Engineer: A tryptophan on a loop offers a binder a broad aromatic surface on this target, a DUF4174 domain-containing protein from Phaeodactylibacter.

The target sequence is MKKFVWFVGSLLFAHLGSAQPLQEHLWQHRVVLLLAPDAEEAALKQQLNLWTATPEEVTDRDLVLYQLFQHSGTGPGGTPLQPEVLRLLTNRYGPVPEQGLKFVLIGKDGTVKTEQEAVVPMQELFGRIDRMPMRRSEMRRSKN

The starting 64-residue minibinder is PLTDEERIRKPTLDPKVQVRAYLRLIARAKEAGDPELAAEYERRLEEYYRELYRKYGKGGEADA

Predicted starting complex, target first:
């Protein structure tokens, strides 16, 4: 009796039924995944500097951050990922690159919106999100 | 401030707030030993997810 636990958009949730490492973020957060060989990767450090310099804009868009490496990773707030969670995330959104950075944006609907092998300027990320219909609705509601 | 019961009756609220209200109502029903009420809220939340997907996932340019 497990075939319709997530009976919303049969296509997406039926395929995700075995492992839902980001299920807690569904309709709560937009998720950025940063994949890199390790924490010393220069492009990763550059992206993290940009991210940490814009905390209010990040929070306003309900953004949370994951860092995925070959054998370790962190979730929101820097919490270490359990090995099984890391494996599921890298299987779905990887592979972890041998060098450089892979940037993945996942919307509140759980689907990949952007996938880039480069540092993403925060203004570009925010502009992409602000063009989303749900984001426009969020901004209208915040004036109430 | 609204109660969770009031929140789920206001379809114009931010989906984040609506979903959280449902999740808290489900948790409270389970803690109170009322599995029928918990199941009812779970069913209504699933219907709400379908509405969100329809509204924001439709048309190929649906972005959330």
């Amino acid at each position: 009796m497990k075939k319709f636990v997530w009976f919303v958009g049969s296509l997406l949730f039926a395929h995700l039924g075995s492992a839902q490492p980001l299920q807690e973020h569904l309709w709560q957060h937009r998720v950025v995944l940063l994949l890199a060989p390790d924490a010393e990767e220069a492009a990763l450090k550059q992206q993290l500097n940009l991210w940490t310099a814009t905390p209010e804009e990040v929070t306003d868009r309900d953004l949370v951050l994951y860092q995925l490496f070959q054998h370790s990773g962190t979730g929101p707030g820097g919490t270490p990922l359990q090995p099984e969670v890391l494996r599921l995330l890298t299987n779905r959104y990887g592979p972890v690159p041998e060098q450089g950075l892979k940037f993945v944006l996942i919307g509140k609907d759980g689907t990949v919106k952007t996938e880039q092998e480069a540092v993403v300027p925060m203004q570009e990320l925010f502009g992409r999100i602000d063009r989303m219909p749900m984001r426009r609705s969020e901004m209208r509601r915040s004036k109430n | 401030p609204l109660t969770d019961e009031e929140r789920i009756r206001k379809p114009t609220l931010d989906p984040k707030v609506q979903v959280r209200a449902y999740l808290r109502l489900i948790a409270r029903a389970k803690e109170a030993g009322d599995p029928e009420l918990a199941a009812e809220y779970e069913r209504r939340l699933e219907e709400y997810y379908r509405e969100l997907y329809r509204k924001y996932g439709k048309g190929g340019e649906a972005d959330a």

Analyst: That tryptophan is target W27, and binder Y49 and L52 rest against it. All structures and binding changes here are computed, based on a model's assessment of each variant's interface, and none is measured.

Engineer: What do T12V, R20E, L52I and A64I do together?

Analyst: They are predicted to weaken binding greatly. In the parent sequence, T12 hydrogen-bonds to the backbone level of its contact with target R141, R20 bonds to target Q28, L52 covers W27, and terminal A64 nestles against target W27 and M134. The mutant has no reliable placement, so blame cannot be assigned.

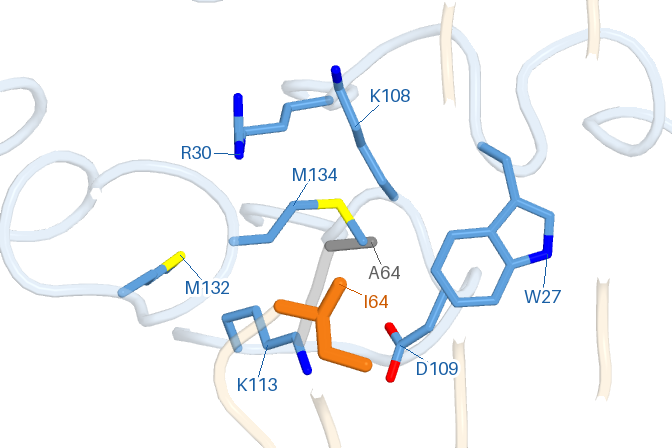
A64I is shown near target W27, R30 and M134, with the old side chain gray, the new one orange and target residues blue. Here and below, any dashes link polar atoms that lie close in one sampled model; the text follows the consensus of the predictions, so the two can differ.

Engineer: What about D14H, before helix 2, with R50F in helix 3?

Analyst: This pair is predicted to weaken binding. D14 lies near the like charge of target E138, and R50 has no stable contact. Removing a repulsion might be expected to help, so these contacts do not explain why the docking becomes uncertain.

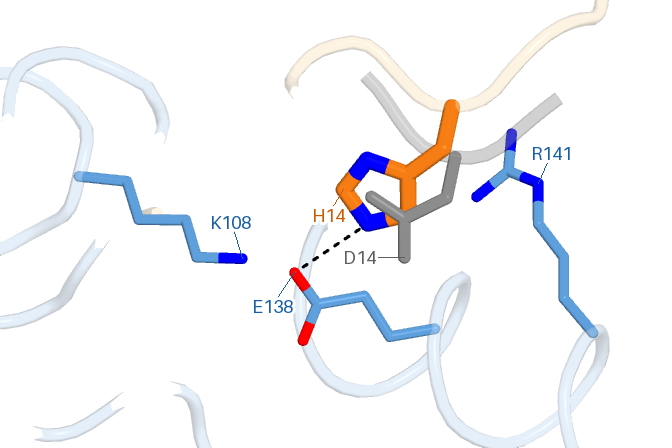
D14H appears with target K108, E138 and R141.

Engineer: And K16E, V19P and L52S?

Analyst: Predicted binding weakens sharply, with no dependable pose. K16E reverses the charge that pairs with target D62, proline may disrupt helix 2 where V19 brushes target W27 and Q28, and serine offers W27 little nonpolar surface.

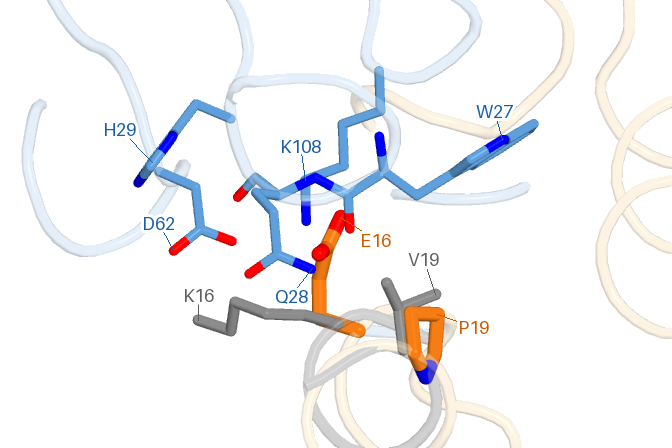
K16E and V19P are laid onto the earlier pose beside target W27, Q28 and D62.

Engineer: How does the mutant with R20E, E46A, Y53Q and A62P fare?

Analyst: It is predicted to weaken binding. E20 only grazes target Q28, where arginine made a hydrogen bond. Positions 46 and 53 stay marginal, and P62 keeps its backbone bond to target K113. Salt bridges from binder K16 to target D62 and binder D63 to target R128 disappear, which may explain the decline.

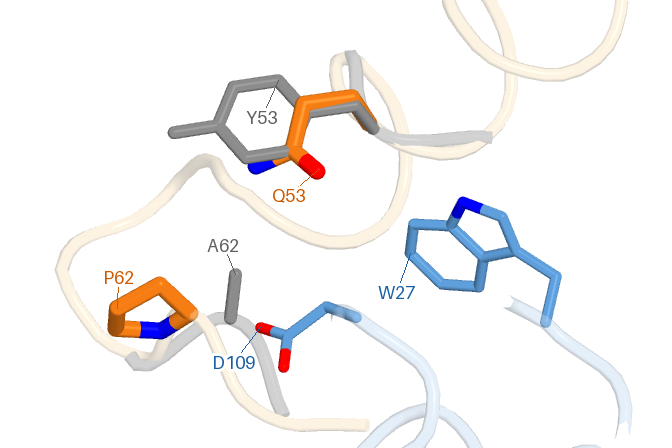
Y53Q and A62P are shown with target W27 and D109, the old binder laid onto the new pose.

Engineer: Suppose the mutations are L13S, L52K, A62S and D63A.

Analyst: They are predicted to weaken binding severely, leaving the placement unresolved. In the binder's tail, D63A removes the acid that pairs with target K113 and R128, while L52K puts a charge where leucine covers target W27. Either could cost more than changing the peripheral L13 or the backbone-bonded A62.

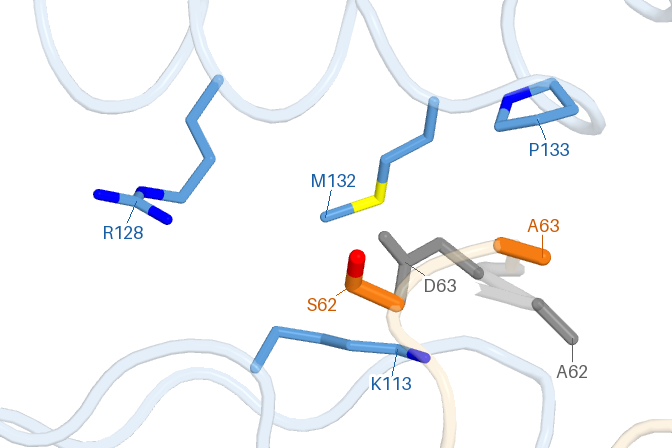
D63A and A62S are drawn with target K113, R128, M132 and P133.

Engineer: What follows from R20A with A64Q?

Analyst: Together they are predicted to weaken binding. A20 cannot make arginine's hydrogen bond to target Q28, and Q64 loses alanine's contacts with target W27, M134 and R30. The pose shifts and binder A62 releases target K113. Glutamine may be too long and polar for that terminal spot.

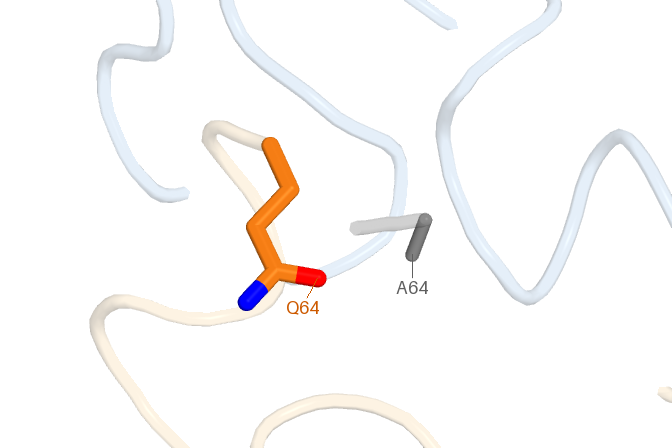
A64Q is shown with the old binder laid onto the new pose and no target residue near enough to draw.

Engineer: Next, Y49H, L52F, Y56W and A62G?

Analyst: The set is predicted to weaken binding substantially, and no convincing complex emerges. In helix 3, Y49 contacts target V8 and W27, L52 contacts W27, and Y56 lies on target P133 and M134. Larger rings at 52 and 56 may crowd this face, while glycine may loosen the tail.

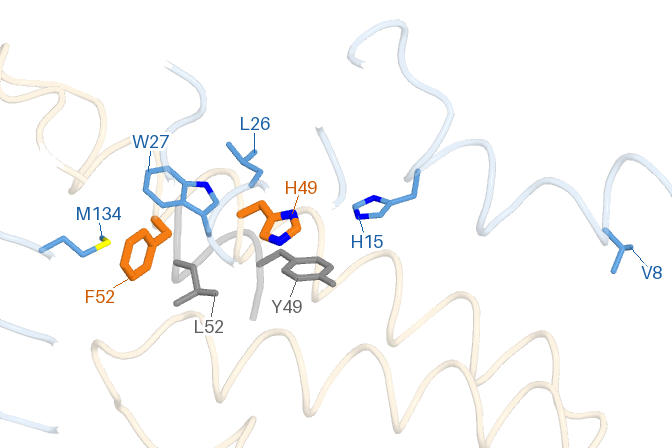
Y49H and L52F appear near target V8, L26, W27 and M134.

Engineer: What about L13D and Y49Q?

Analyst: These are predicted to strengthen binding, and the mutant becomes the parent sequence. L13 hardly reaches target R141, but D13, in the loop before helix 2, gains a salt bridge and a backbone hydrogen bond with it. Binder D14 now pairs with R141 too. Q49 gives up target V8 but hydrogen-bonds to W27 while still resting against it. Both polar matches plausibly help, though neither is tested alone.

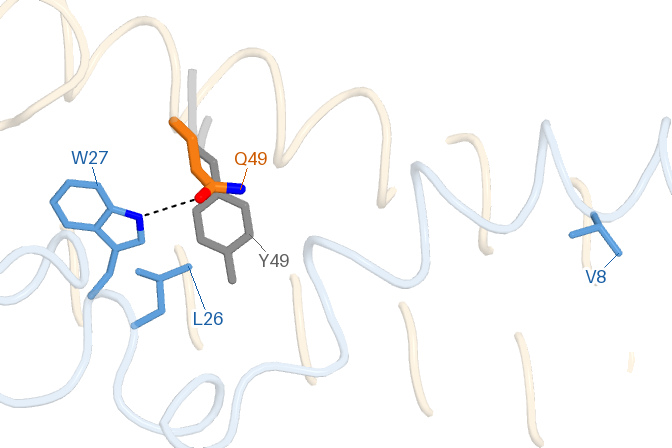
Y49Q is shown with target V8, L26 and W27.

Engineer: From there, what do K16H, Y56F and A62F do?

Analyst: They are predicted to weaken binding markedly, with no credible pose. Mostly neutral histidine is a poor replacement for lysine opposite target D62. F56 lacks the hydroxyl that now bonds to target S137, and F62 adds bulk where alanine sits against target W27 and D109.

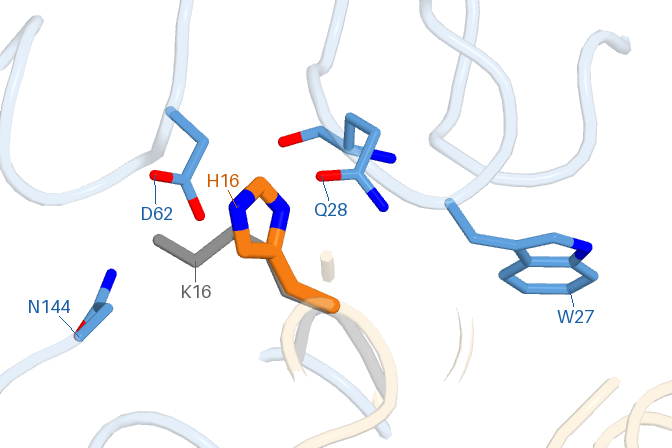
K16H is laid onto the earlier pose near target W27, Q28 and D62.

Engineer: And D14Y, K16R and R20F?

Analyst: Again the mutations are predicted to weaken binding greatly, and the docking is uncertain. The aromatic replacements cannot supply D14's salt bridge to target R141 or R20's hydrogen bond to target Q28. K16R keeps its charge, so it looks the mildest change.

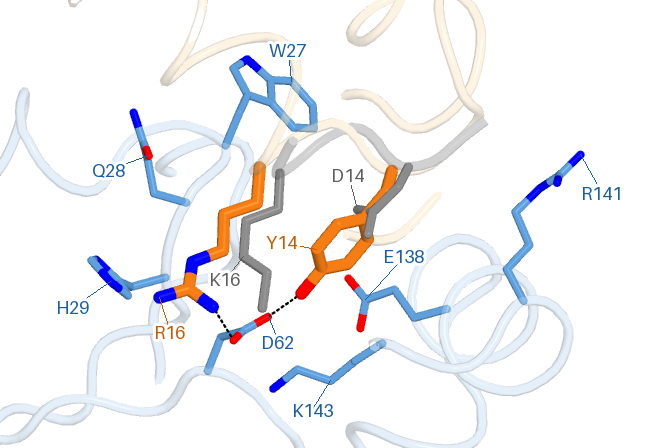
K16R and D14Y appear with target Q28, D62, E138 and R141.

Engineer: What if K16R comes with Y53N?

Analyst: That combination is predicted to weaken binding. R16 preserves the bonds to target Q28 and D62, but N53 only skims target W27, which tyrosine now covers. The binder shifts, losing hydrogen bonds from Q49 to target W27 and Y56 to target S137. Reduced cover on the tryptophan is a plausible cause.

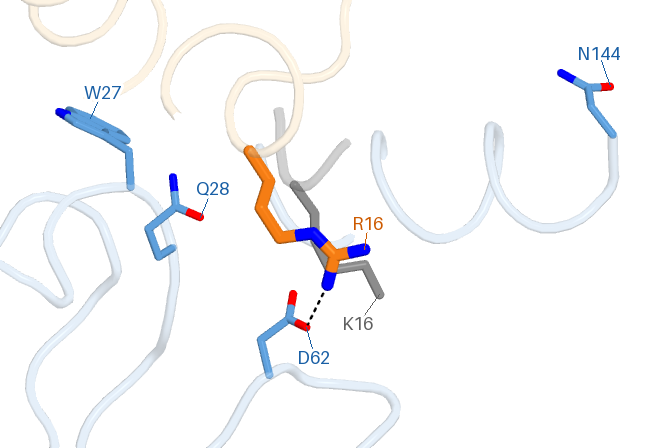
K16R is drawn beside target W27, Q28 and D62.

Engineer: How about Q18M, V19Y and R20K, all in helix 2?

Analyst: The trio is predicted to strengthen binding and is carried into the parent sequence. Valine contacts target W27, whereas the larger Y19 spans both L26 and W27. K20 leans on target Q28 without arginine's hydrogen bond, and position 18 stays out of contact. Wider packing by Y19 is the likeliest contributor, though it is not isolated.

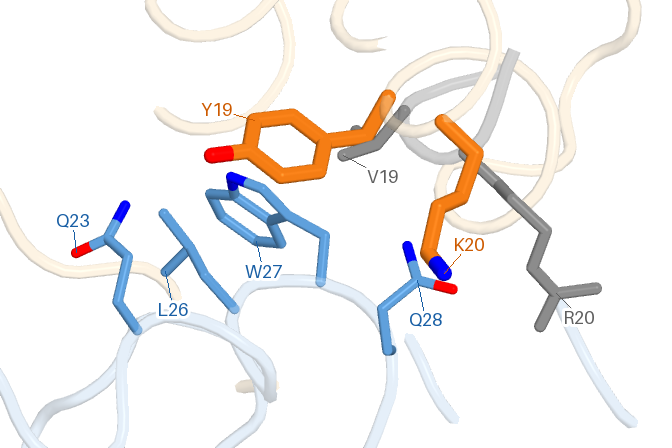
V19Y and R20K are shown with target Q23, L26, W27 and Q28.

Engineer: What do Y53M and A64V do?

Analyst: They are predicted to leave binding about the same, so the parent sequence stands. M53 keeps target W27 and reaches D109. V64 adds target W27 and D109 to alanine's packing on K108 and M134, but drops the bond to R30. Binder E61 and A62 lose contact with target T111 and W27, respectively, perhaps offsetting the gains.

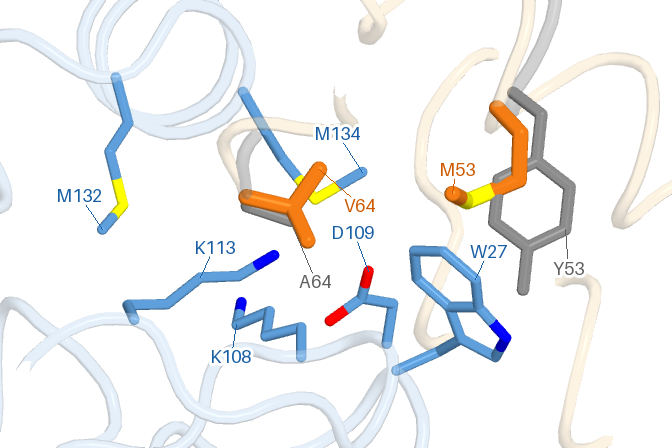
A64V and Y53M appear with target W27, K108, D109 and M134.

Engineer: And D13S, D14S and L52I?

Analyst: This mutant is predicted to weaken binding drastically and has no trustworthy pose. The serines remove both charges that pair with target R141. Isoleucine also reshapes the surface against target W27, so the acids may not be the whole explanation.

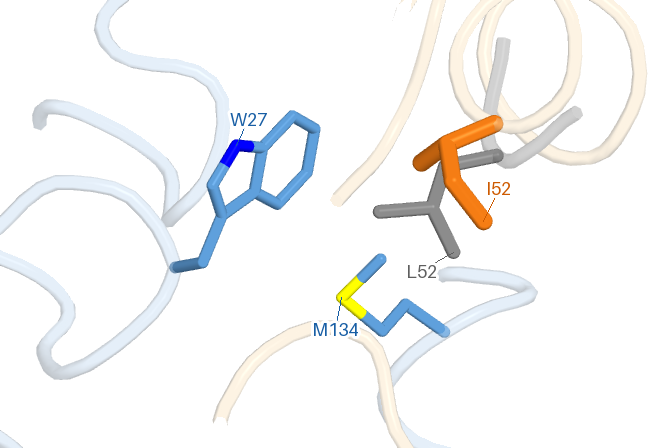
L52I is drawn near target W27 and M134.

Engineer: What happens when Y53M and A64V come with G57R and K58R?

Analyst: The four are predicted to strengthen binding, and all enter the parent sequence. M53 and V64 pack much as they did when neutral as a pair, which points to the arginines just after helix 3. Neither G57 nor K58 has a steady contact. R57 merely brushes target P133, but R58 lies against it and hydrogen-bonds to the backbone of target R131, apparently outweighing the like charge nearby.

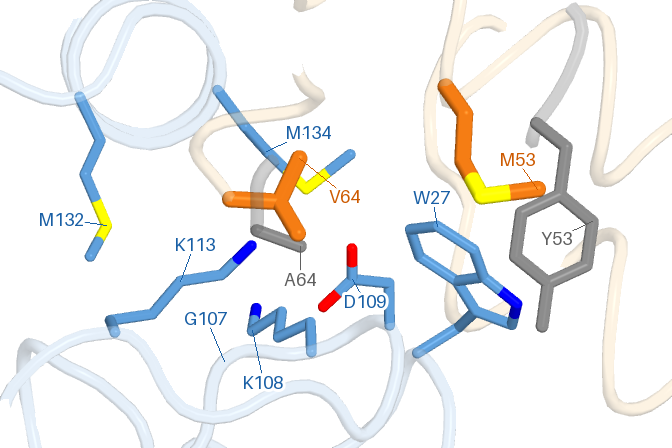
A64V and Y53M are shown with target W27, G107, K108, D109 and M134.

Engineer: What about Y19F, Y56G and V64T?

Analyst: They are predicted to weaken binding heavily. F19 still covers target L26 and W27, and T64 adds hydrogen bonds around target K108 and D109. However, G56 abandons tyrosine's contacts with target P133, M134 and S137. The pose moves and binder D13 loses target R141, losses that the new bonds seem unable to repay.

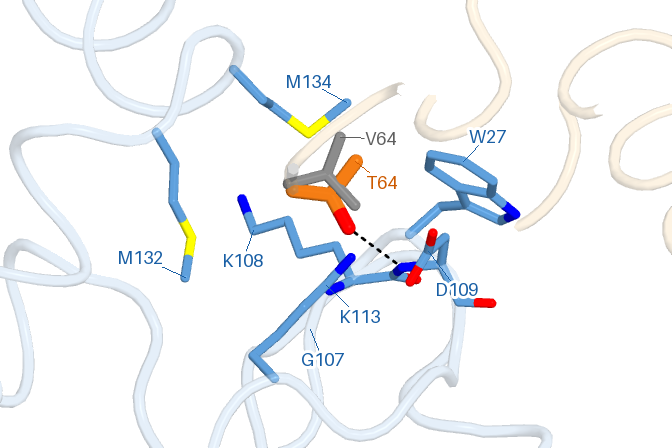
V64T appears with target W27, K108, D109 and M134.

Engineer: How do D14E, Y19I and Y56N compare?

Analyst: Predicted binding weakens steeply, without a settled placement. E14 lengthens the acid beside target R141. I19 and N56 replace the rings lying on target L26 and W27 and on P133 and M134, so lost packing is a reasonable suspect.

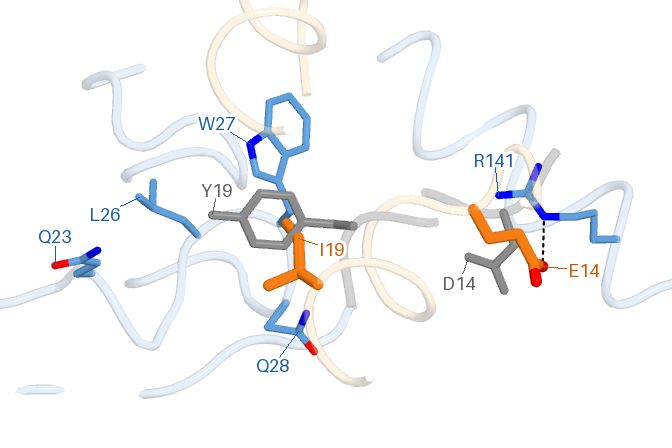
Y19I and D14E are drawn with target L26, W27, Q28 and R141.

Engineer: And P15N, Y19F, R58D and V64M?

Analyst: These are predicted to weaken binding considerably. N15 touches target W27 more than proline does, and F19 keeps its packing, but D58 loses target R131 and P133, and M64 loses the backbone bond to target K108. The binder shifts and D13 again leaves target R141. Both mutants with Y19F move similarly, so the tyrosine hydroxyl might matter, although its contacts do not show why.

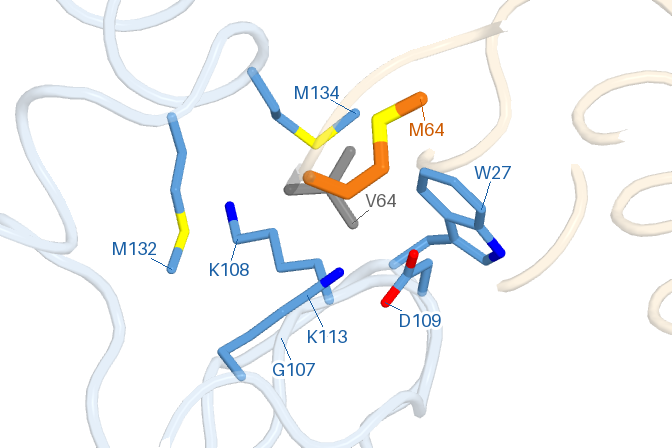
V64M is shown near target W27, K108, D109 and M134.

Engineer: Which design comes out best overall?

Analyst: The one carrying L13D, Q18M, V19Y, R20K, Y49Q, Y53M, G57R, K58R and A64V. Its modelled interface is confident, and it is predicted to bind far more strongly than the start.

Its sequence is PLTDEERIRKPTDDPKVMYKAYLRLIARAKEAGDPELAAEYERRLEEYQRELMRKYRRGGEADV

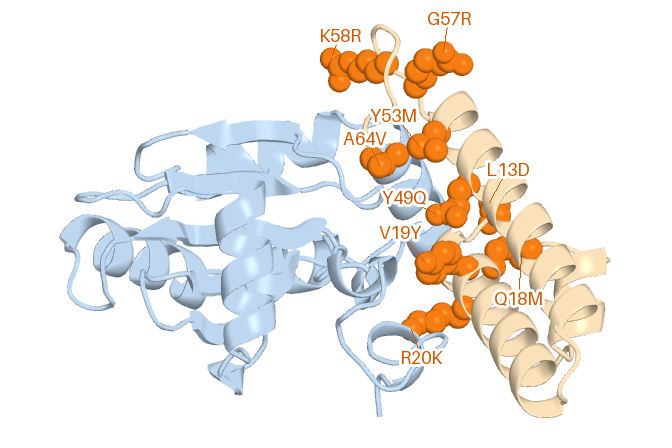
The final complex shows the target in pale blue, the binder in pale orange and side chains that differ from the start as orange spheres.

Engineer: So what does this target want from a binder?

Analyst: The predictions favor surrounding target W27 with binder Y19, L52, M53 or Y53, and a small nonpolar residue at 64, with Q49 adding a hydrogen bond. They favor acids at binder 13 and 14 beside target R141, K16 opposite target D62, and binder D63 opposite target R128. Binder Y56 suits target P133, M134 and S137, while R58 reaches the backbone of target R131.

They disfavor mutants that remove those charges, replace L52 or either tyrosine at 19 and 56, or put a long side chain at 64. Because the mutations come in groups, each individual preference remains an inference.